# Mutating an antibody against an ester cyclase

The target is an ester cyclase from Bacteroidota: MIQFITGFHRAFSNISVQIHEVIGEANKVSLRKTITATHTGAFMGKAPTGKKVEMNVIEIDVLKDGRITDHWSRNDFMQVVQTL

The starting antibody Fv, numbered sequentially along each chain, is: VH: EVQLVQSGAEVKKPGESLKISCQAFGYTFTDYAIEWIRQMPGQGLEWIGLISSKYSIINYNENFKGQATLSADKSSSTAYLQWSSLKASDTAMYFCARAYMEYYLRSTLDYWGQGTMVTVSS VL: DVVMTQTPLSLPVTPGEPASISCTSGQSISESNPLYSLHWYLQKPGQSPKLLIYKISNRFSGVPDRFSGSGSGTDFTLKISRVEAEDVGVYFCSQASIVLVTFGQGTKLEIK

This is the structural model for those sequences.
């Protein structure tokens, strides 16, 4: 989601989210999105590279009373790390 | 009072680029998205895309990817629409509008700018 | 792609009489649906569009109570109980989501 991870924000800046698809039924929503960012901080023992990265995410959110109460996701972050 | 003020009308030649500004007043700029809509002469409304500083989201109408670029400057409460390589068919009134977003997913365009007329001719 | 279809496209009305505009969406919409919302806008001659009705039936601030919205599923209606001269313009229905906003073709309301 927009506040996806705390460690991610420390190592990556200029975060931008593009939402490609939304599918929903009842109180469940599925999203396909792309997160772009710049590697500006230390991450997993690597010094900042300044590289722009692109992470693809599929998630399911459960909504109740205007809030997300459950969240599941899969992403290609490990492939992104290999490019640093 | 909520107000969106757009930059003035422009006359362009085919192949030129465009940058329109939309300055927000009367509310906290980062709490709302800005959406862009155009209206060709005598025609209906066509959505270009949105930019949300609150959620770090930029989305485009698929028809305008590669042509339209949205950006924002939080310090001046200003959103920008850039359009590359204009064609005569891009002649239109361009609007920005403030969007209230529910669940970060659906939006309501509650206040609109005055529009920026862009004429593209040889 | 979500197609919004409005009828009629032209609506001449005698002042004081009611008017009704229909909008059919390509997607099912409800007030509780988190993905899509349905709105109505009025563009008076020479002006920007202005919000009239949001989320099917809610009047925006300053909109007279002679305007009402209703509907469910894919079929929605904007009603004006007594048309006034100031109501002339083009009425647009719209579906809106984070990925796509589409508008109906517009209904031009005129005084005959």
């Amino acid at each position: 989601m927009i506040q996806f991870i705390t460690g991610f924000h420390r190592a990556f800046s200029n975060i931008s989210v593009q939402i490609h698809e939304v599918i929903g039924e009842a109180n469940k929503v599925s999203l396909r999105k792309t997160i772009t960012a710049t590697h500006t901080g230390a991450f997993m023992g690597k010094a900042p590279t300044g590289k722009k990265v692109e992470m693809n995410v599929i998630e399911i959110d459960v909504l109740k009373d205007g809030r997300i109460t459950d969240h599941w996701s899969r992403n290609d972050f490990m492939q992104v790390v290999q490019t640093l | 009072e909520v107000q969106l003020v757009q930059s003035g009308a422009e006359v362009k030649k085919p192949g030129e680029s465009l940058k329109i500004s939309c300055q927000a007043f009367g509310y906290t700029f980062t709490d709302y998205a800005i959406e862009w809509i155009r209206q060709m002469p005598g025609q209906g409304l066509e959505w270009i895309g949105l930019i949300s500083s609150k959620y770090s989201i930029i989305n485009y109408n698929e028809n305008f990817k590669g042509q339209a670029t949205l950006s924002a400057d939080k310090s001046s409460s200003t959103a920008y629409l850039q359009w590359s390589s204009l064609k005569a068919s891009d002649t239109a009134m361009y609007f920005c509008a403030r969007a209230y977003m529910e669940y970060y997913l659906r939006s309501t365009l509650d206040y609109w700018g005055q529009g920026t007329m862009v004429t593209v001719s040889s | 792609d979500v197609v919004m279809t409005q009828t009629p496209l032209s609506l001449p009305v005698t002042p004081g009489e009611p008017a009704s505009i229909s909008c059919t969406s390509g997607q099912s919409i409800s007030e509780s649906n988190p993905l899509y919302s349905l709105h109505w806008y009025l563009q008076k001659p020479g002006q920007s569009p202005k919000l009239l009705i949001y989320k099917i039936s809610n009047r925006f601030s300053g909109v007279p109570d002679r305007f009402s919205g209703s509907g469910s599923g894919t079929d929605f209606t904007l009603k004006i109980s007594r048309v006034e001269a100031e109501d002339v313009g083009v009425y647009f229905c719209s579906q809106a989501s984070i990925v796509l906003v589409t508008f109906g073709q517009g209904t031009k309301l005129e005084i005959k």

All structures and changes in binding described here are computed predictions, not measurements.

Variant 1. The mutation is heavy-chain Tyr103Phe in CDR-H3, where the tyrosine rests against target Leu63 and Gly66. In summary, the prediction is an improvement, and this becomes the working design. The ring now meets target Ile68, heavy-chain Tyr104 gains contact with target Val29 and Asp61, and light-chain Tyr36 hydrogen-bonds to the target's Val22 backbone, although some other contacts lapse. Without its hydroxyl, the ring probably settles more easily on this nonpolar surface.

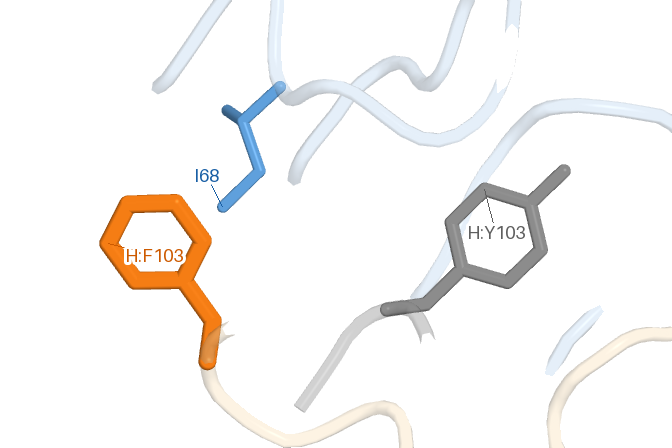
Heavy-chain Tyr103Phe near target Ile68, with the old binder laid onto the new pose; old side chains are gray, new ones orange and target residues blue. Throughout, dashed lines are the polar contacts of just the one model drawn; a bond that most other predictions lack is treated as absent in the text.

Variant 2. Light-chain Val99Ile lengthens a CDR-L3 side chain that lies along the target strand from Ile19 to Val22. This is predicted to leave affinity about as it is, so the working design stays. Isoleucine touches the same stretch except Val22, and its extra carbon seems to add nothing useful.

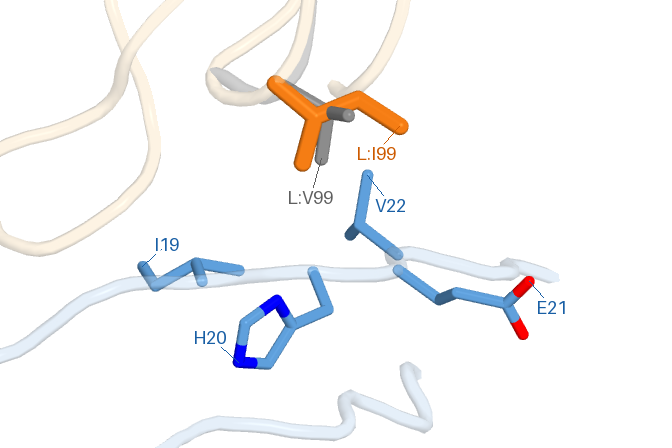
Light-chain Val99Ile beside target Ile19, His20, Glu21 and Val22.

Variant 3. Light-chain Leu35Gly removes a CDR-L1 side chain that sits against target Val22 and Val29. The predicted effect is weaker binding, and leucine is kept. Glycine only grazes Val22, while light-chain Asn33 finds a hydrogen bond to the target's Gly24 backbone. That bond apparently cannot replace a leucine covering the nonpolar valines.

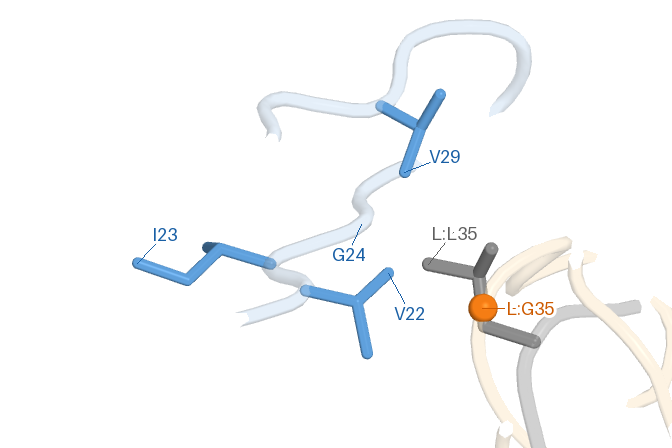
Light-chain Leu35Gly with target Val22, Ile23, Gly24 and Val29.

Variant 4. Heavy-chain Tyr55Val changes a CDR-H2 residue that only brushes target Val17. This binder is predicted to be much weaker than the working design and is dropped. It cannot be placed on the target with confidence. So faint a contact does not explain the loss; perhaps the tyrosine supports its own loop.

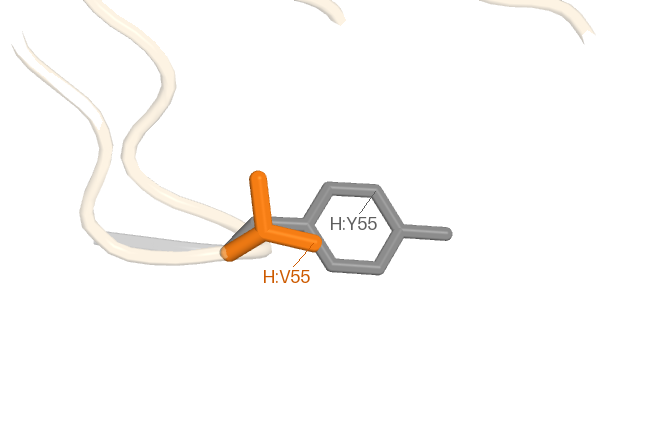
Heavy-chain Tyr55Val, with no target residue close enough to draw.

Variant 5. Light-chain Leu35Phe puts an aromatic ring where leucine meets target Val22 and Val29. The predicted result is a setback, so leucine stays. Phenylalanine keeps those partners and also reaches target Gly24, Lys28 and Leu63, but heavy-chain Tyr104 loses target Ile68. Together with the glycine result, this suggests that the site suits a medium-sized side chain, and that wider contact need not mean a better fit.

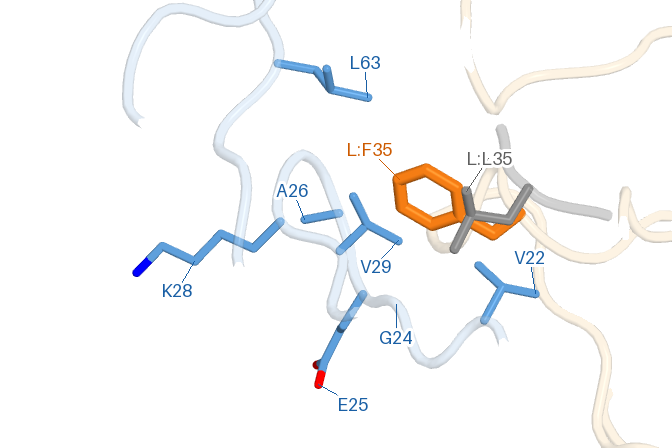
Light-chain Leu35Phe among target Val22, Gly24, Lys28, Val29 and Leu63.

Variant 6. Light-chain Tyr36Met replaces the CDR-L1 residue that hydrogen-bonds to the target's Val22 backbone. Predicted affinity remains about the same, and the working design is unchanged. Methionine makes no lasting contact with the target, so the hydrogen bond appears dispensable, perhaps because water can satisfy the same groups.

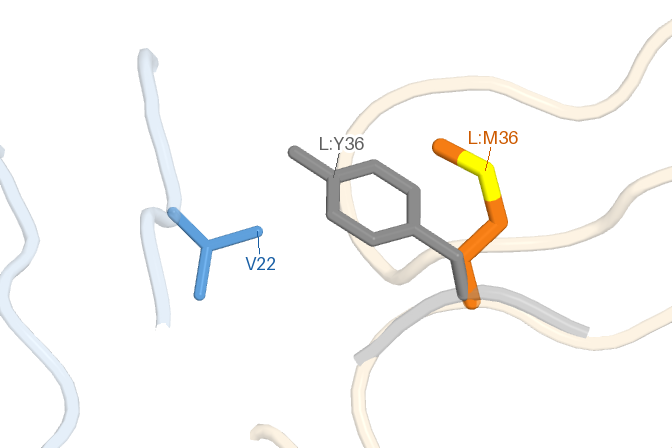
Light-chain Tyr36Met near target Val22.

Variant 7. Light-chain Pro34Gly alters a CDR-L1 residue in glancing contact with target Leu63. Binding is expected to get much weaker, and proline is retained. The model yields no reliable bound arrangement. Proline restricts the backbone while glycine frees it, so the loop may lose the shape that positions light-chain Leu35.

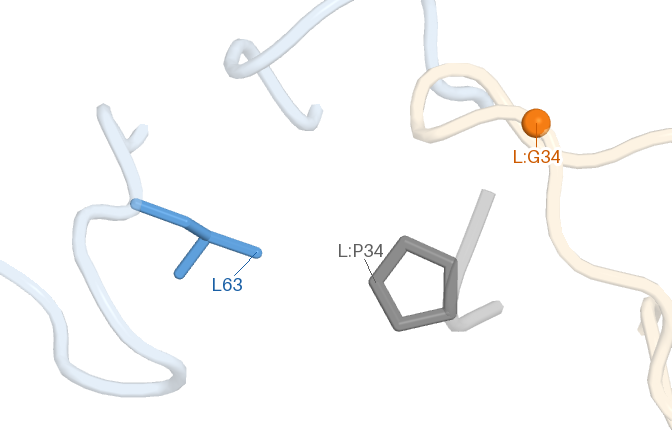
Light-chain Pro34Gly near target Leu63, with the variant laid onto the earlier design's pose.

Variant 8. Heavy-chain Ser56Phe and Ile58Arg change two CDR-H2 residues whose backbones hydrogen-bond to the backbone of target Val17. The pair gives a stronger predicted binder, which becomes the working design. Both backbone bonds survive, and the phenylalanine also nestles against target Ile5, His9 and Ile15, whereas arginine adds no contact. Covering that largely nonpolar patch is a plausible reason, but this variant cannot divide the credit between the mutations.

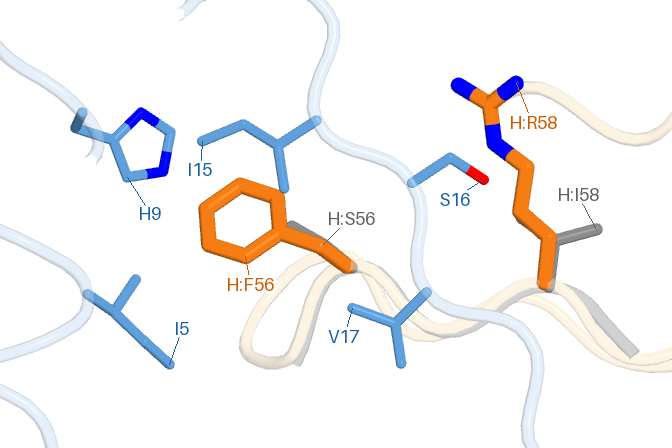
Heavy-chain Ser56Phe and Ile58Arg with target Ile5, His9, Ile15, Ser16 and Val17.

Variant 9. Heavy-chain Asn59Met in CDR-H2 comes with light-chain Ile98Met in CDR-L3. The asparagine touches target Ile19 and hydrogen-bonds to its backbone, and the isoleucine contacts target Ile19 and Val22. Together they are a large predicted setback, and neither is kept. Heavy-chain Met59 still touches Ile19 but lacks the hydrogen bond, while light-chain Met98 trades Ile19 for target Val29. Either the missing polar anchor or the shifted packing could be responsible.

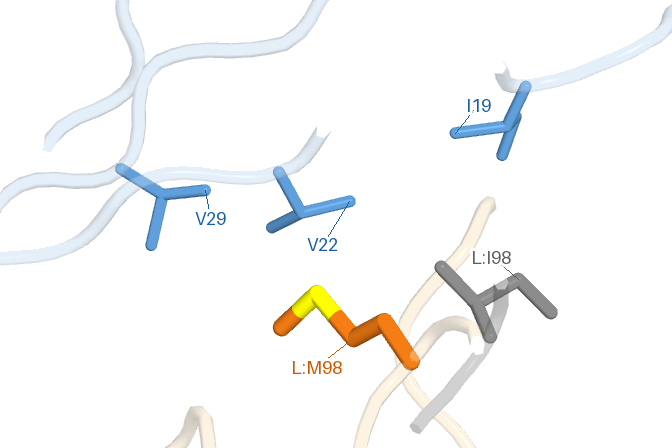
Light-chain Ile98Met with target Ile19, Val22 and Val29.

Variant 10. Light-chain Pro34Phe and Val99Phe replace the proline that skims target Leu63 and the valine lying against target Ile19, Glu21 and Val22. The combination sharply weakens predicted affinity and is discarded. The ring at 34 meets target Val29 and Leu63, and the ring at 99 adds target His20, but heavy-chain Asn59 loses its packing against target Ile19. Crowding or the loss of proline's stiffness may outweigh the new contacts, though the two mutations cannot be judged separately.

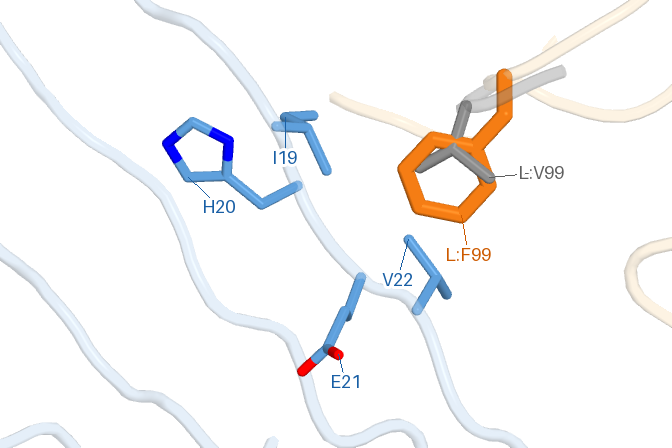
Light-chain Val99Phe beside target Ile19, His20, Glu21 and Val22.

Variant 11. Heavy-chain Tyr104Lys changes a CDR-H3 residue that sits among target Val29, Leu31, Asp61 and Ile68 and hydrogen-bonds to Asp61. The modelled effect is far weaker binding, so tyrosine stays. Lysine forms no salt bridge with Asp61 and only brushes target Met1, while heavy-chain Phe103 loses target Ile68. A flexible, charged side chain seems a poor substitute for a ring in this mostly nonpolar site.

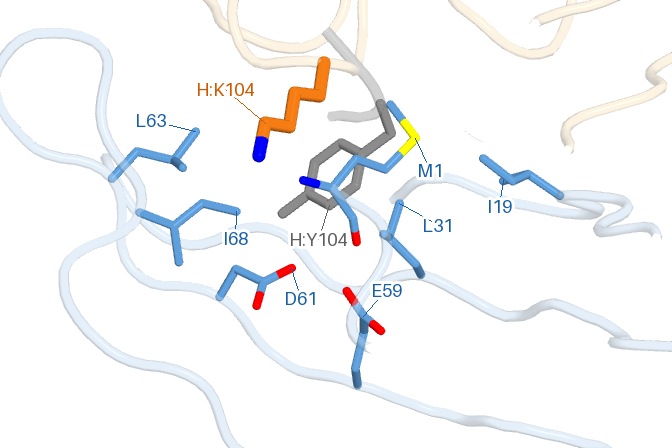
Heavy-chain Tyr104Lys with target Met1, Leu31, Asp61 and Ile68.

Variant 12. Heavy-chain Phe56Gly removes the ring lying against target Ile5, His9 and Ile15, from a residue that also pairs with the target's Val17 backbone. This binder is computed to be much weaker than the working design, which keeps phenylalanine. Only the backbone hydrogen bond remains. The ring's packing therefore probably matters, although glycine may also loosen the loop.

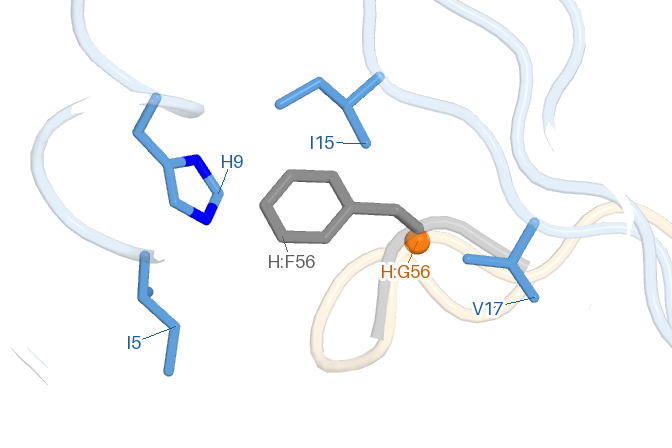
Heavy-chain Phe56Gly with target Ile5, His9, Ile15 and Val17.

Variant 13. Heavy-chain Tyr104Met puts a flexible, nonpolar side chain where tyrosine contacts target Val29, Leu31 and Ile68 and bonds to Asp61. The prediction amounts to a large setback, and the mutation is dropped. Methionine makes only marginal contact with Leu31. Lysine's charge was thus probably not the whole problem, since a nonpolar replacement does not fill the site either.

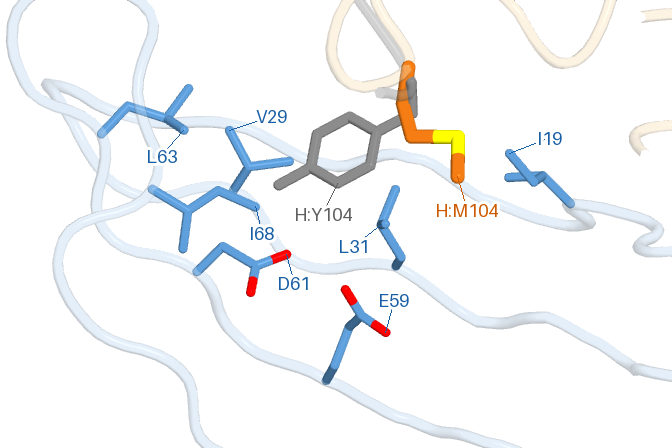
Heavy-chain Tyr104Met with target Val29, Leu31, Asp61 and Ile68.

Variant 14. Heavy-chain Tyr55Met returns to the CDR-H2 tyrosine that lightly touches target Val17. Predicted affinity falls, though less than with valine, and tyrosine is retained. Methionine grazes Val17 in the same way, so the contacts do not explain the difference. A longer side chain may preserve part of whatever support the ring gives the loop.

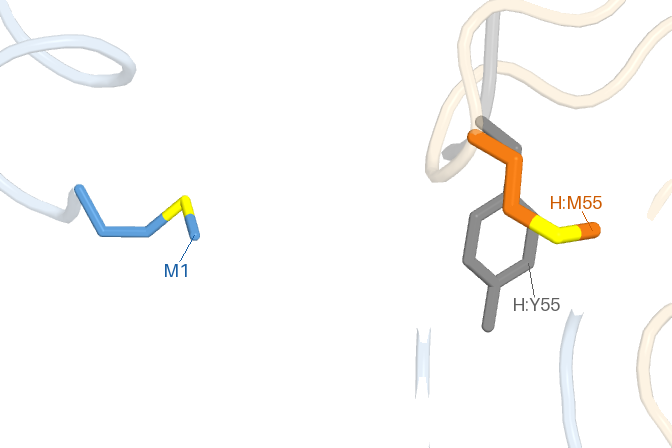
Heavy-chain Tyr55Met near target Met1.

Variant 15. Heavy-chain Tyr104Val places a short, branched residue where tyrosine meets target Val29, Leu31, Asp61 and Ile68. Binding is expected to become far weaker, and the working design stands. Valine has no persistent target contact, and heavy-chain Phe103 slides from target Ile68 to Leu63 and Gly66. All three replacements lose both the ring's packing and the hydroxyl's bond to Asp61, so either or both may be what the site needs.

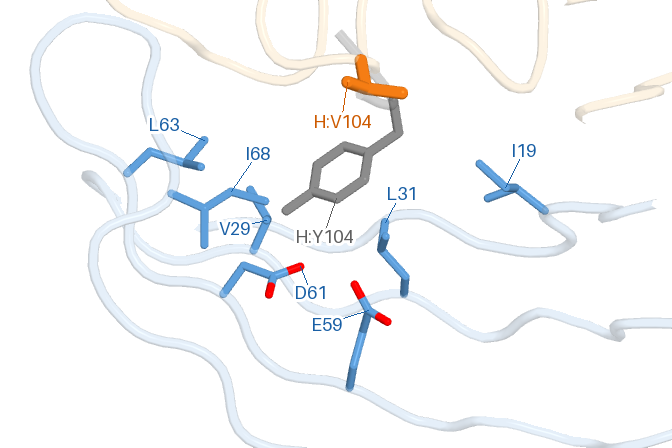
Heavy-chain Tyr104Val with target Val29, Leu31, Asp61 and Ile68.

Variant 16. Heavy-chain Glu102Tyr changes a CDR-H3 residue that only skims target Gly66 and Arg67. The result is a stronger predicted binder, and it becomes the working design. Tyrosine lies against Arg67 and hydrogen-bonds to the target's Ile68 backbone. Glutamate might look the natural partner for arginine, but it formed no salt bridge, and a ring with a polar tip seems to use this surface better.

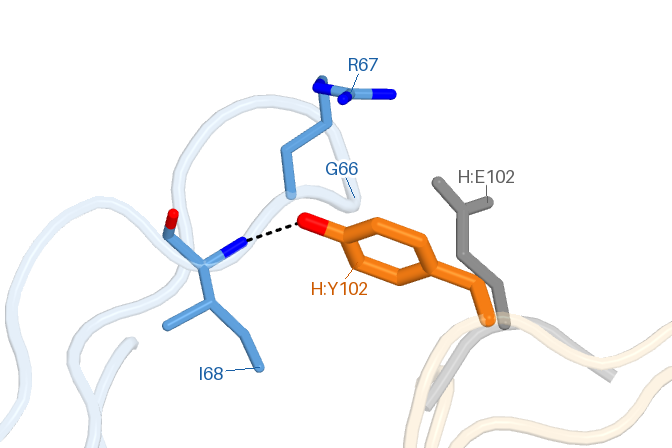
Heavy-chain Glu102Tyr with target Gly66, Arg67 and Ile68.

Variant 17. Heavy-chain Ile57Ala shortens a CDR-H2 residue resting on target Val17 and Ile19, while heavy-chain Tyr102Leu replaces the ring that meets target Arg67 and bonds to the Ile68 backbone. The pair is a large predicted setback and is not adopted. Alanine scarcely reaches Val17, leucine contacts only target Gly66, and heavy-chain Tyr104 loses Ile68. Both sites lose interactions, so either could drive the decline.

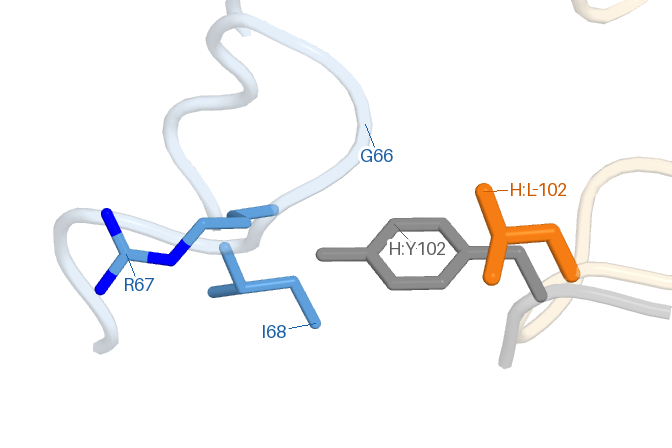
Heavy-chain Tyr102Leu with target Gly66, Arg67 and Ile68.

Variant 18. Heavy-chain Tyr55Asp and Tyr102His replace the tyrosine brushing target Val17 and the one engaging target Arg67 and Ile68. Predicted affinity drops steeply, and both tyrosines stay. Aspartate still grazes Val17, while histidine makes only faint contact with target Gly66 and Arg67 and loses the hydrogen bond. Histidine may be too short, but position 55 has already proved sensitive by itself, so the cause is unresolved.

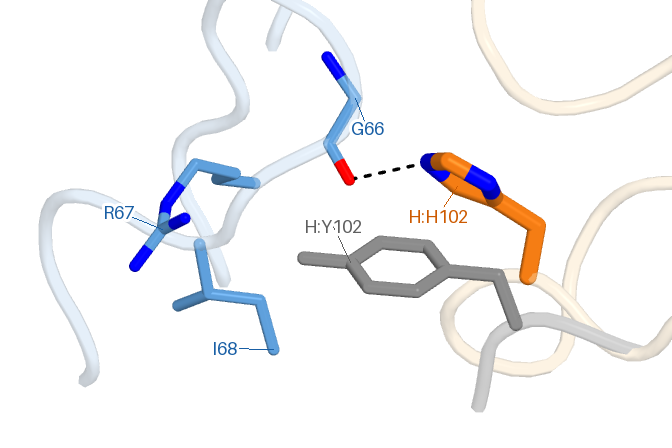
Heavy-chain Tyr102His with target Gly66, Arg67 and Ile68.

The best design overall is variant 16, which carries heavy-chain Ser56Phe, Ile58Arg, Glu102Tyr and Tyr103Phe with an unchanged light chain. It is predicted to bind far better than the starting antibody, and its interface is modelled with confidence.

Its sequence is: VH: EVQLVQSGAEVKKPGESLKISCQAFGYTFTDYAIEWIRQMPGQGLEWIGLISSKYFIRNYNENFKGQATLSADKSSSTAYLQWSSLKASDTAMYFCARAYMYFYLRSTLDYWGQGTMVTVSS VL: DVVMTQTPLSLPVTPGEPASISCTSGQSISESNPLYSLHWYLQKPGQSPKLLIYKISNRFSGVPDRFSGSGSGTDFTLKISRVEAEDVGVYFCSQASIVLVTFGQGTKLEIK

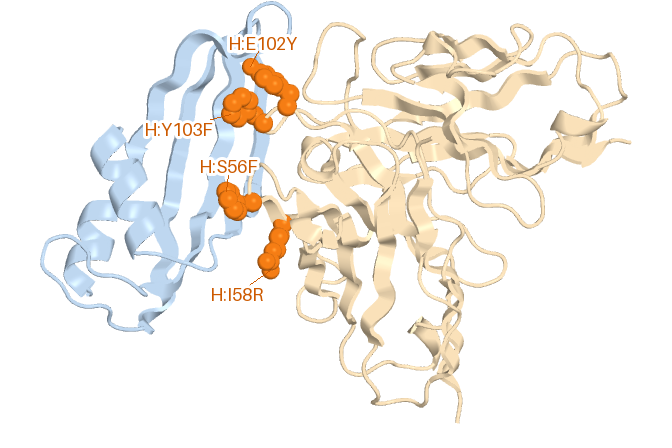
The final complex, with the target pale blue, the binder pale orange and side chains that differ from the start as orange spheres.

For this target, the predictions favor aromatic residues in CDR-H3. Heavy-chain Tyr104 covers target Val29, Leu31 and Ile68 while bonding to Asp61. Beside it, heavy-chain Phe103 offers a nonpolar ring to target Ile68, and heavy-chain Tyr102 combines packing against target Arg67 with a bond to the Ile68 backbone.

In CDR-H2, they favor backbone pairing with target Val17 through heavy-chain positions 56 and 58, with a ring at 56 against target Ile15. Arg58 is carried forward without separate evidence for its side chain. Nonpolar heavy-chain Ile57 and hydrogen-bonding Asn59 meet target Ile19 and seem worth keeping, as does light-chain Ile98, although each was changed only in a pair.

On the light chain, the predictions favor a medium-sized aliphatic residue, Leu35, against target Val22 and Val29. Light-chain position 99 accepts valine or isoleucine, and position 36 tolerates methionine. The predictions argue against replacing heavy-chain Tyr104, stripping the ring from heavy-chain Phe56, or making light-chain Leu35 much smaller or bulkier. They also argue against changing heavy-chain Tyr55 or light-chain Pro34, which hardly touch the target yet may hold their loops in shape.